A phenylalanine on a loop between isoleucine-rich strands marks the binding site on the target, the alpha-ketoglutarate-dependent dioxygenase AlkB from Alteromonadaceae. The design set against it is a helical minibinder of 82 residues. All structures and changes in binding described here are predictions of a computational model, not experimental observations.

Target sequence: MQQCLFSNHNLQSLPLADAKVQYLANWLDNETADSLLHLFQRELNWSEAEIKIFGKMIKIPRLQAWYGDAGTNYTYSGVTMTSLPWHHELHKLKAKCEDQCGSSFNSVLANLYRHGQDSMGMHSDNEAELGIEPLIASVSLGEVRNFDFKHKINGEKFRLPLEHGSLLIMSAETQKYWQHGVAKTKKQVEPRINFTFRKILL

Starting binder: SPEAERLLREAEDLMVFVRILDAVDLSGYDDAELLEGYEKLAKRQVVAGEAFLAAGDLDKADRIYERLAETRARIAELYAKQ

Modelled complex:
């Protein structure tokens, strides 16, 4: 009789209508997650972006870094941001996500939330270059931050604390019907890094 | 036509702009600045939706009209504060 020592690493399906969202809190063990957090804080090419909004220059409230295969670029208002070649340890993390998801990824957006005032507004990952029904793997390291979901049509809300070393997978029509974001908090919080792995159609 | 191609590029750029707008903190703006900005954005979103419809891209038209509705709601909130 097979032992249950191979604890179920199956992702939990979250109760979101019109979506497929799966979550696994202990996808990376704490020791690995701690090691990667410190390594990526030190070694990734974090940058602070400014953009012109309604006549003023403002800072995006987080640090960002982009990595990916050649040709996986972002363009905003006629300015193309070139993805960096994969960091070795980040490429290993990508491969682990690919094994879990049964899909390939060629791009990752890294976001560093330095403190509680760093945030991400409610949005969907539905750019045309991601295709129809994109599969997105999201890895969180560091401080637990609430991840808010909101249904675009009926306004249903769901809040998920994204734990250190966790994996979140969004697929099917999730980006069509739901927005997500990370709210500011007045609490004293430690840094958080999030990796959002995507397949950009070339 | 060259005009249609230009309008589509501007519509694509606007979709990117609206997504970036979600990412930023606007607490440093006063209500008059926000109202002027959102009213201009709403006008551009209407033009972008029409460009996508004319090109037969119903998915992108639906996406921009959804964002237009959000923009109009923010405009209404700002008027209610006056």
């Amino acid at each position: 009789m097979q032992q249950c020592l191979f604890s179920n690493h199956n992702l939990q399906s979250l109760p979101l209508a019109d979506a497929k969202v799966q979550y696994l809190a202990n996808w990376l063990d704490n020791e690995t997650a701690d090691s990667l957090l410190h390594l990526f804080q030190r070694e990734l090419n974090w940058s602070e972006a400014e953009i012109k909004i309604f006549g003023k220059m403002i800072k995006i409230p987080r640090l960002q870094a982009w990595y990916g295969d050649a040709g996986t670029n972002y363009t905003y208002s006629g300015v193309t941001m070139t993805s960096l070649p994969w960091h070795h340890e980040l490429h290993k993390l990508k491969a682990k996500c690919e094994d879990q998801c049964g899909s390939s990824f060629n791009s990752v957006l890294a976001n560093l939330y330095r403190h509680g005032q760093d945030s991400m507004g409610m949005h969907s990952d539905n750019e045309a270059e991601l295709g129809i029904e994109p599969l997105i793997a999201s890895v969180s390291l560091g401080e637990v931050r609430n991840f808010d979901f909101k249904h675009k049509i009926n306004g249903e809300k769901f809040r998920l604390p994204l734990e250190h070393g966790s994996l979140l997978i969004m697929s099917a029509e999730t980006q069509k019907y739901w927005q997500h974001g990370v709210a500011k908090t007045k609490k004293q919080v430690e840094p958080r890094i999030n990796f959002t792995f995507r397949k950009i159609l070339l | 036509s060259p005009e249609a191609e230009r309008l589509l590029r501007e519509a694509e750029d606007l979709m990117v702009f609206v997504r970036i707008l979600d990412a930023v903190d606007l607490s440093g703006y006063d209500d008059a600045e926000l109202l002027e900005g959102y009213e201009k954005l709403a006008k551009r979103q209407v033009v972008a939706g029409e460009a996508f419809l004319a090109a037969g891209d119903l998915d992108k038209a639906d996406r921009i009209y959804e964002r237009l509705a959000e923009t109009r709601a923010r405009i209404a909130e700002l008027y209610a504060k006056q």

Edits always refer to the binder, and the starting design is the first running best.

Step 1, I20V/E33I, alters I20 in helix 1, which rests against target I51, and E33 in helix 2, which forms a salt bridge with target K56. The model marks the variant as probably a worse binder. It has no reliable bound structure; a shorter hydrophobic side chain, the lost charge pair or both could be responsible.

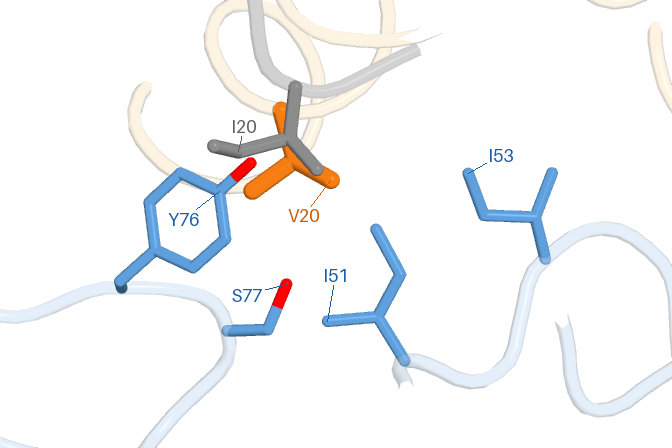
I20V near target I51, I53, Y76 and S77, with the old side chain gray, the new one orange and target residues blue. Here and below, any dashes link polar atoms that lie close in one sampled model; the description keeps to bonds found in a majority of the models.

Step 2, Y29E, replaces a loop tyrosine that lies against target I53, F54, K56 and I58 and hydrogen bonds to the I53 backbone. With this edit, predicted binding is much poorer, and no clear placement emerges. A carboxylate probably cannot stand in for a ring on this largely nonpolar patch, where it would be costly to strip of water.

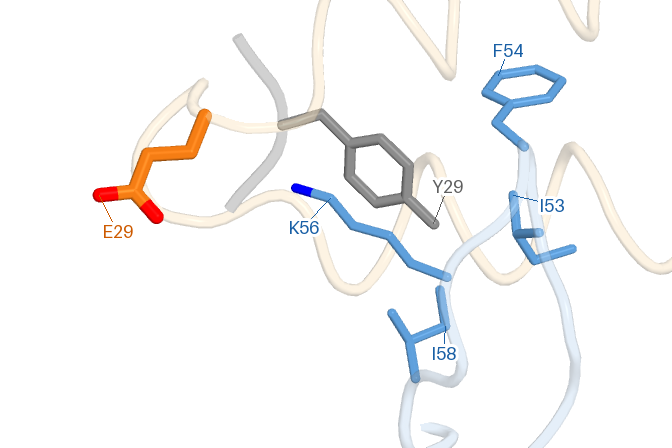
Y29E, laid onto the earlier pose, with target I53, F54, K56 and I58.

Step 3, G28W, changes the adjacent glycine, whose backbone hydrogen bonds to target K56. The computed affinity falls far short of that of the running best. The bound geometry is uncertain, but the binder loop may need a backbone conformation that glycine adopts more easily than tryptophan.

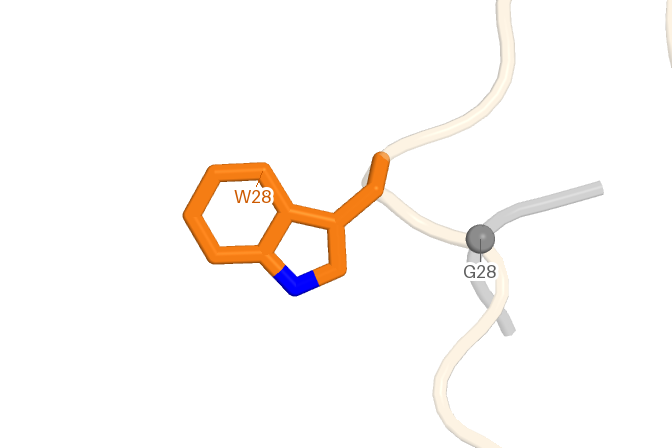
G28W, with no target residue near enough to be drawn.

Step 4, I20V/Y29E, shortens the side chain on target I51 and removes the ring on target I53, F54, K56 and I58. The prediction is a much worse binder, with no dependable pose. Y29E alone already brings a large loss, so the pair says little about valine at position 20.

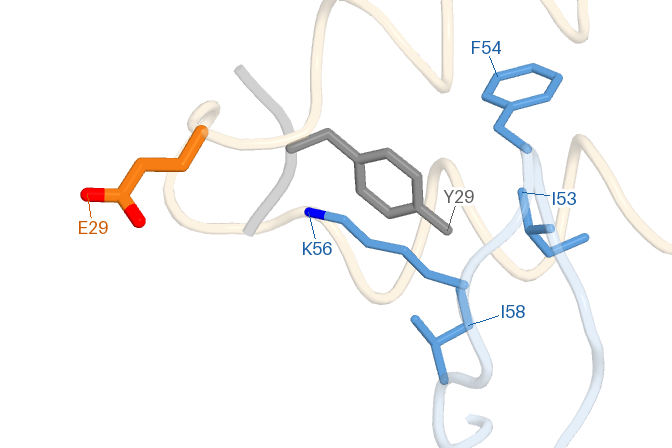
Y29E of the double variant, superposed on the earlier pose beside target I53, F54, K56 and I58.

Step 5, F17Q/Y38F, edits two aromatic residues: F17 in helix 1, against target I53, and Y38 in helix 2, against target F54. If both edits are made, binding is expected to be poorer. New contacts cannot be assigned. Losing the ring at position 17 is the more drastic chemical change, although neither edit is tested alone.

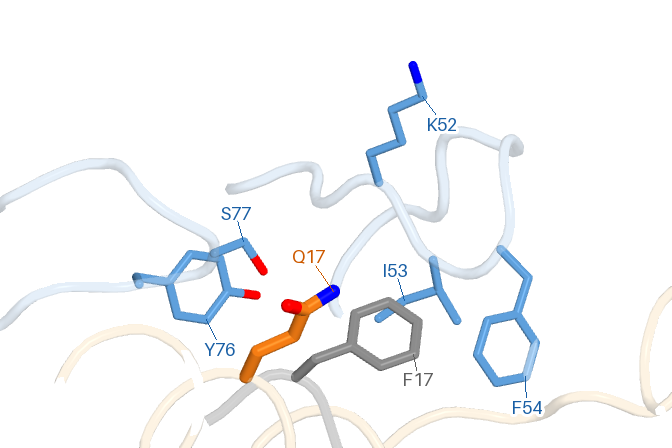
F17Q with target K52, I53, F54, Y76 and S77.

Step 6, Y38A, cuts the tyrosine that meets target F54 back to a methyl group. The modelled affinity trails that of the running best. No trustworthy complex results, but this single edit suggests that the large side chain contributes, plausibly by covering the target's ring.

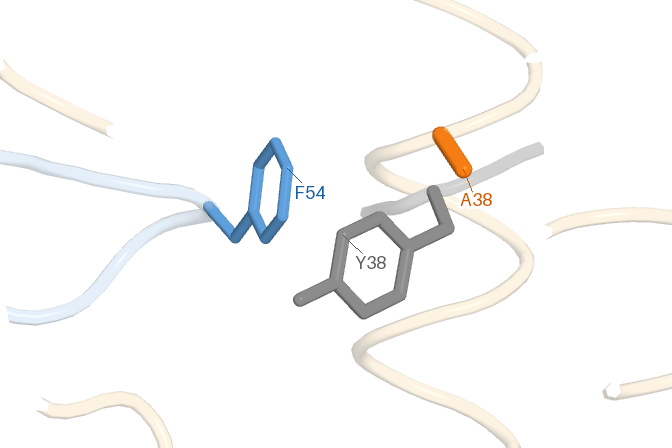
Y38A beside target F54.

Step 7, Y38E/E66P, changes the same partner of target F54 together with E66 in helix 3, which pairs with target K152. The variant is rated as probably a worse binder, and the model cannot place it with confidence. A charge beside the phenylalanine, a lost salt bridge and a proline within a helix are all possible costs.

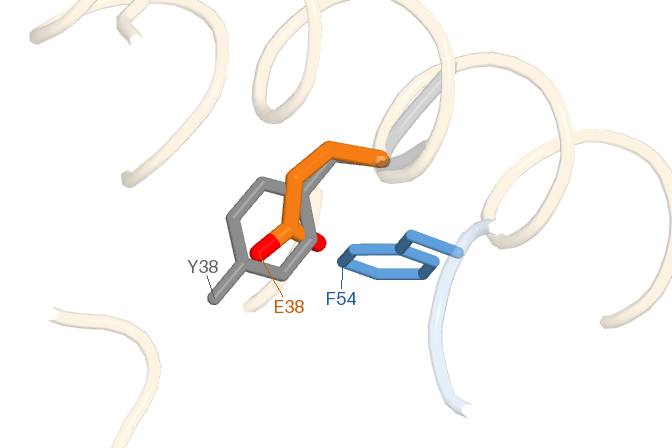
Y38E, overlaid on the earlier pose, with target F54.

Step 8, Y29F/R63E, removes the hydroxyl that bonds to the backbone of target I53 and reverses the charge of R63 in helix 3, which bonds to the backbone of target N126. With these edits, predicted binding is better, and the variant becomes the running best. F29 retains the tyrosine's packing, so the hydroxyl appears dispensable, while E63 only grazes target N126 and Q179. The binder also shifts: its R19 moves from target E127 to H123, its I20 gains target I60, and its V24 gains target I53. Binder D22 loses its packing against target H123, and binder A23 its hydrogen bond to target R62. The benefit may lie in this reseating and cannot be assigned to either edit.

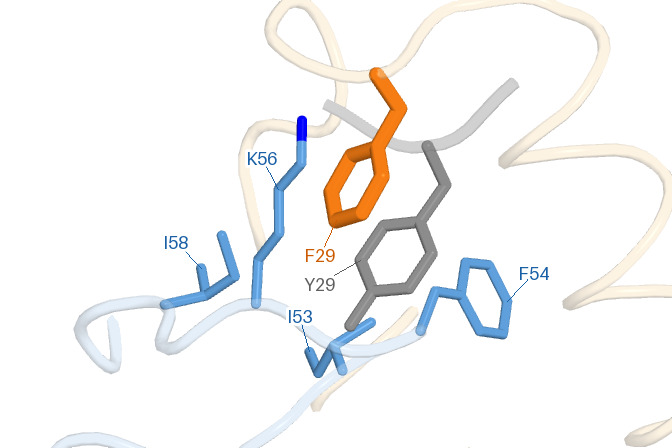
Y29F among target I53, F54, K56 and I58.

Step 9, D25Q/Y38R, alters loop residue D25, now in only marginal contact with target I58 and K184, and Y38, still against target F54. The predicted affinity lies far below that of the running best, and the pose is unresolved. Arginine may be a poor substitute for the ring at position 38, though neutralizing D25 could also contribute.

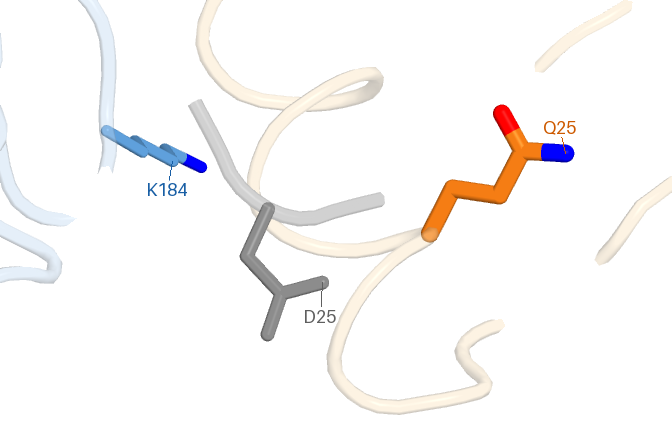
D25Q, laid onto the earlier pose, with target K184.

Step 10, F17Y/A23E, edits two residues of helix 1. F17 leans on target I53, and the backbone of A23 now hydrogen bonds to target S119 and K184. The model marks this as probably a much better binder, and both edits are carried forward. Y17 keeps its packing and adds a hydrogen bond to the backbone of target F54. E23 lies along target P61, M120 and G121, forms a salt bridge with target R62 and bonds to the backbone of target G121, while keeping the link to target K184. Glutamate seems well matched to polar groups that alanine's methyl cannot engage, but the share of each edit is unknown.

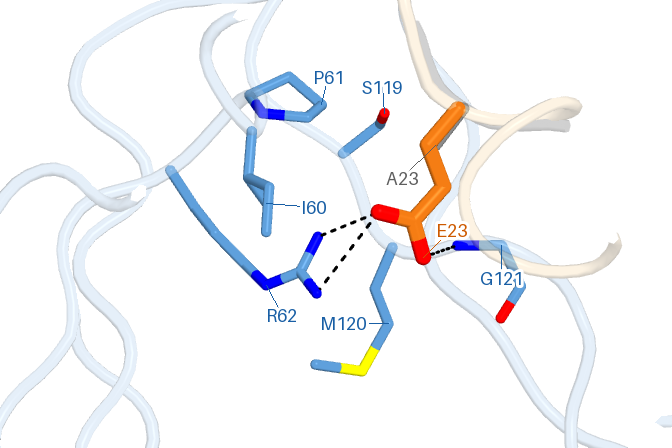
A23E with target I60, P61, R62, S119, M120 and G121.

Step 11, D13E, lengthens an acidic residue of helix 1 that just brushes target S77 and G78. If this edit is made, binding is expected to be comparable, and the running best is unchanged. E13 only skims target G78, consistent with a peripheral position. Binder Y17 loses its hydrogen bond to target F54 at no evident cost.

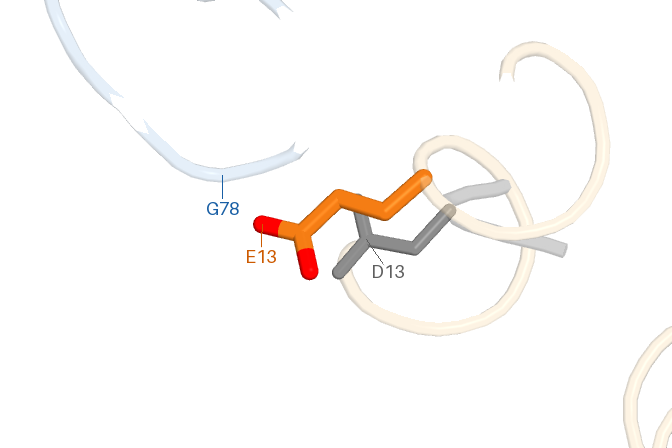
D13E near target G78.

Step 12, I20V/F29E, changes I20, now against target I51 and I60, and F29, which covers target I53, F54, K56 and I58. The computed affinity trails that of the running best by a wide margin. No reliable structure is available, but the result matches both earlier variants with glutamate at position 29 and again suggests a need for the ring.

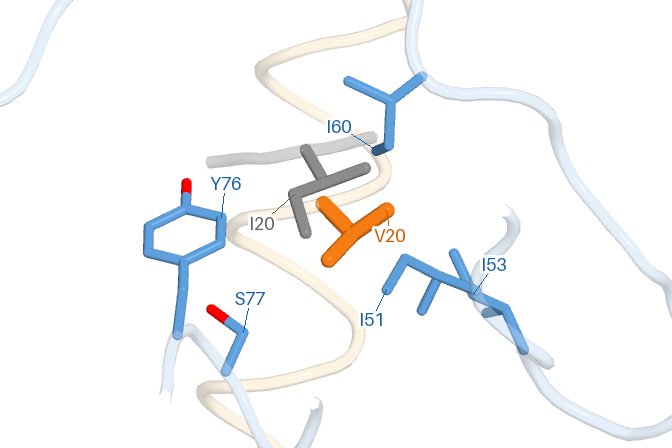
I20V with target I51, I53, I60, Y76 and S77.

Step 13, V24P/L26F, edits the loop after helix 1, where V24 contacts target I58 and L26 scarcely reaches target I53. The prediction is a much worse binder, without a settled pose. Proline restricts the backbone and phenylalanine adds bulk, so either might distort the loop that carries binder G28 and F29.

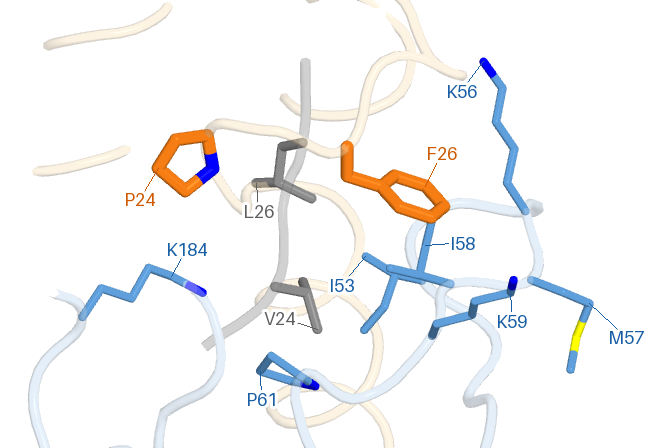
V24P/L26F, superposed on the earlier pose, with target I53, K56, M57, I58, K59, P61 and K184.

Step 14, Y17K/E63Y, replaces Y17, which lies on target I53 and bonds to the backbone of target F54, and E63, at the fringe of target Q179. With both edits, modelled binding is poorer. K17 makes only glancing contact with target I51, K52 and I53, and Y63 remains as peripheral as the glutamate. Lost aromatic packing at position 17 is therefore the likelier cause.

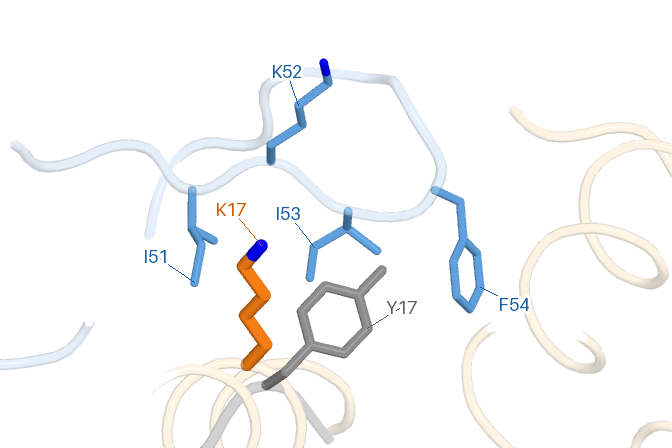
Y17K with target I51, K52, I53 and F54.

Step 15, L21V, shortens a leucine in helix 1 that touches target I53 and F54. The predicted affinity far exceeds that of the running best, and the edit is kept. V21 contacts only target I53, while binder D59 in helix 3 gains a hydrogen bond to target N126 and a salt bridge with target K152. Binder Y17 gives up its bond to target F54, and binder E23 its packing against target M120 and G121. The local contacts do not explain the gain; the smaller side chain may let the binder settle so that helix 3 engages.

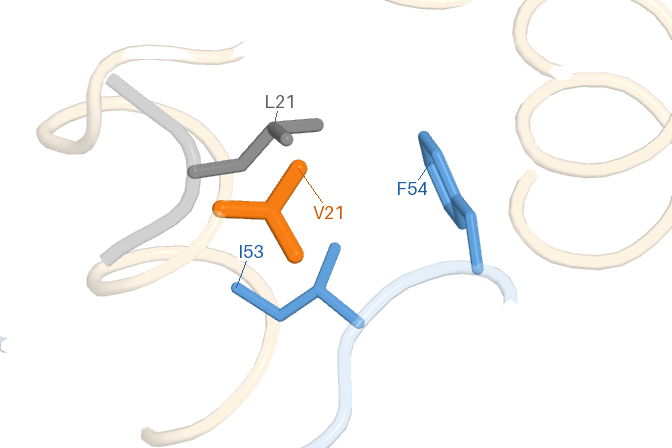
L21V beside target I53 and F54.

Step 16, Y38M/L41V, edits helix 2, where Y38 sits against target F54 and L41 only just reaches it. The model rates the variant as probably a worse binder. Both new side chains contact target F54, binder R19 gains target G121, and binder E23 regains target M120 and G121. However, binder R19 and D59 lose their hydrogen bonds to target N126, and the salt bridge to target K152 breaks. These polar losses plausibly outweigh the added packing.

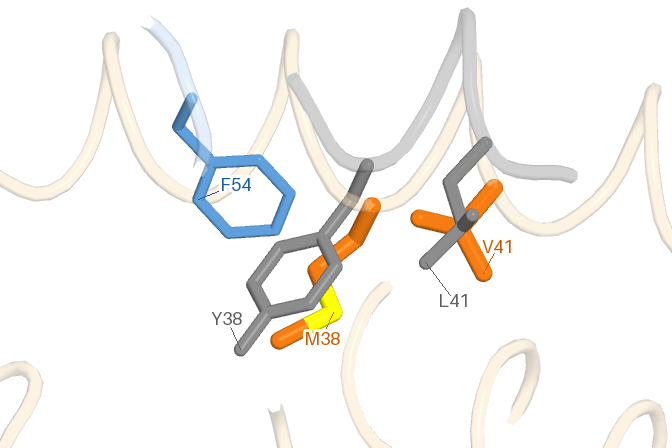
Y38M/L41V with target F54.

Step 17, Y17A/D59E, truncates Y17, now against target I51 and I53, and lengthens D59, the partner of target N126 and K152. If these edits are made, binding is expected to be much poorer. A17 hardly reaches target I53, and E59 rests against target K176 instead of its former partners. Binder E23 recovers contacts with target M120, G121 and K184, apparently too little to offset losses on two helices, whose separate costs are unknown.

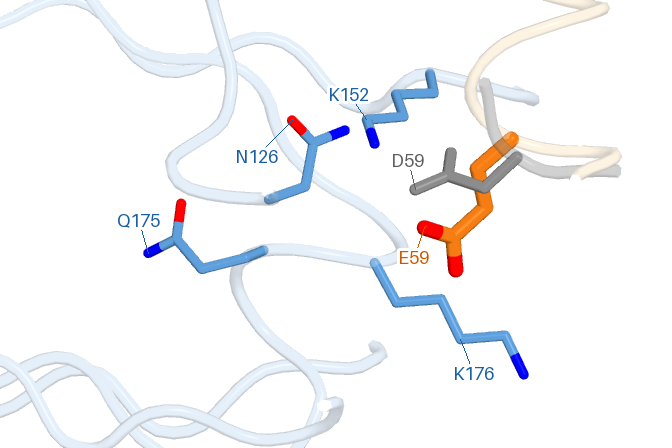
D59E with target N126, K152, Q175 and K176.

The best design overall is that of step 15. It carries F17Y/L21V/A23E/Y29F/R63E, has a confidently modelled interface and is predicted to bind far better than the starting design.

Final binder: SPEAERLLREAEDLMVYVRIVDEVDLSGFDDAELLEGYEKLAKRQVVAGEAFLAAGDLDKADEIYERLAETRARIAELYAKQ

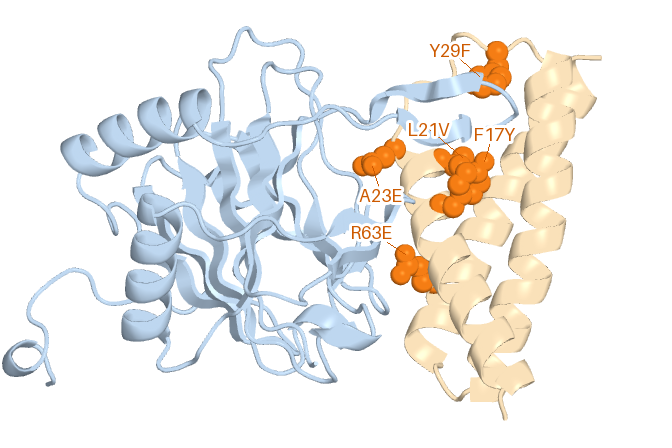
The final complex, with the target pale blue, the binder pale orange and side chains that differ from the start as orange spheres.

Against this target, the predictions favor a nonpolar cover for its I51, I53, F54, I58 and I60. The binder supplies this with aromatic rings at positions 17, 29 and 38 and aliphatic side chains at 20, 21, 24 and 34. Phenylalanine suffices at 29, and valine is preferred to leucine at 21, so more bulk is not always useful. Beside this patch, the favored design pairs acidic side chains with basic ones: binder E23 with target R62, binder E33 with target K56, and binder D59 with target K152. Binder R19, D59 and K60 also hydrogen bond to target N126.

The predictions disfavor glutamate at binder position 29, tryptophan in place of G28 and alanine at 38, each shown by a single edit. Combined edits argue, less directly, against losing the ring at 17, placing a charge at 38, introducing proline at 24 or 66, and any change that pulls binder D59 away from its partners.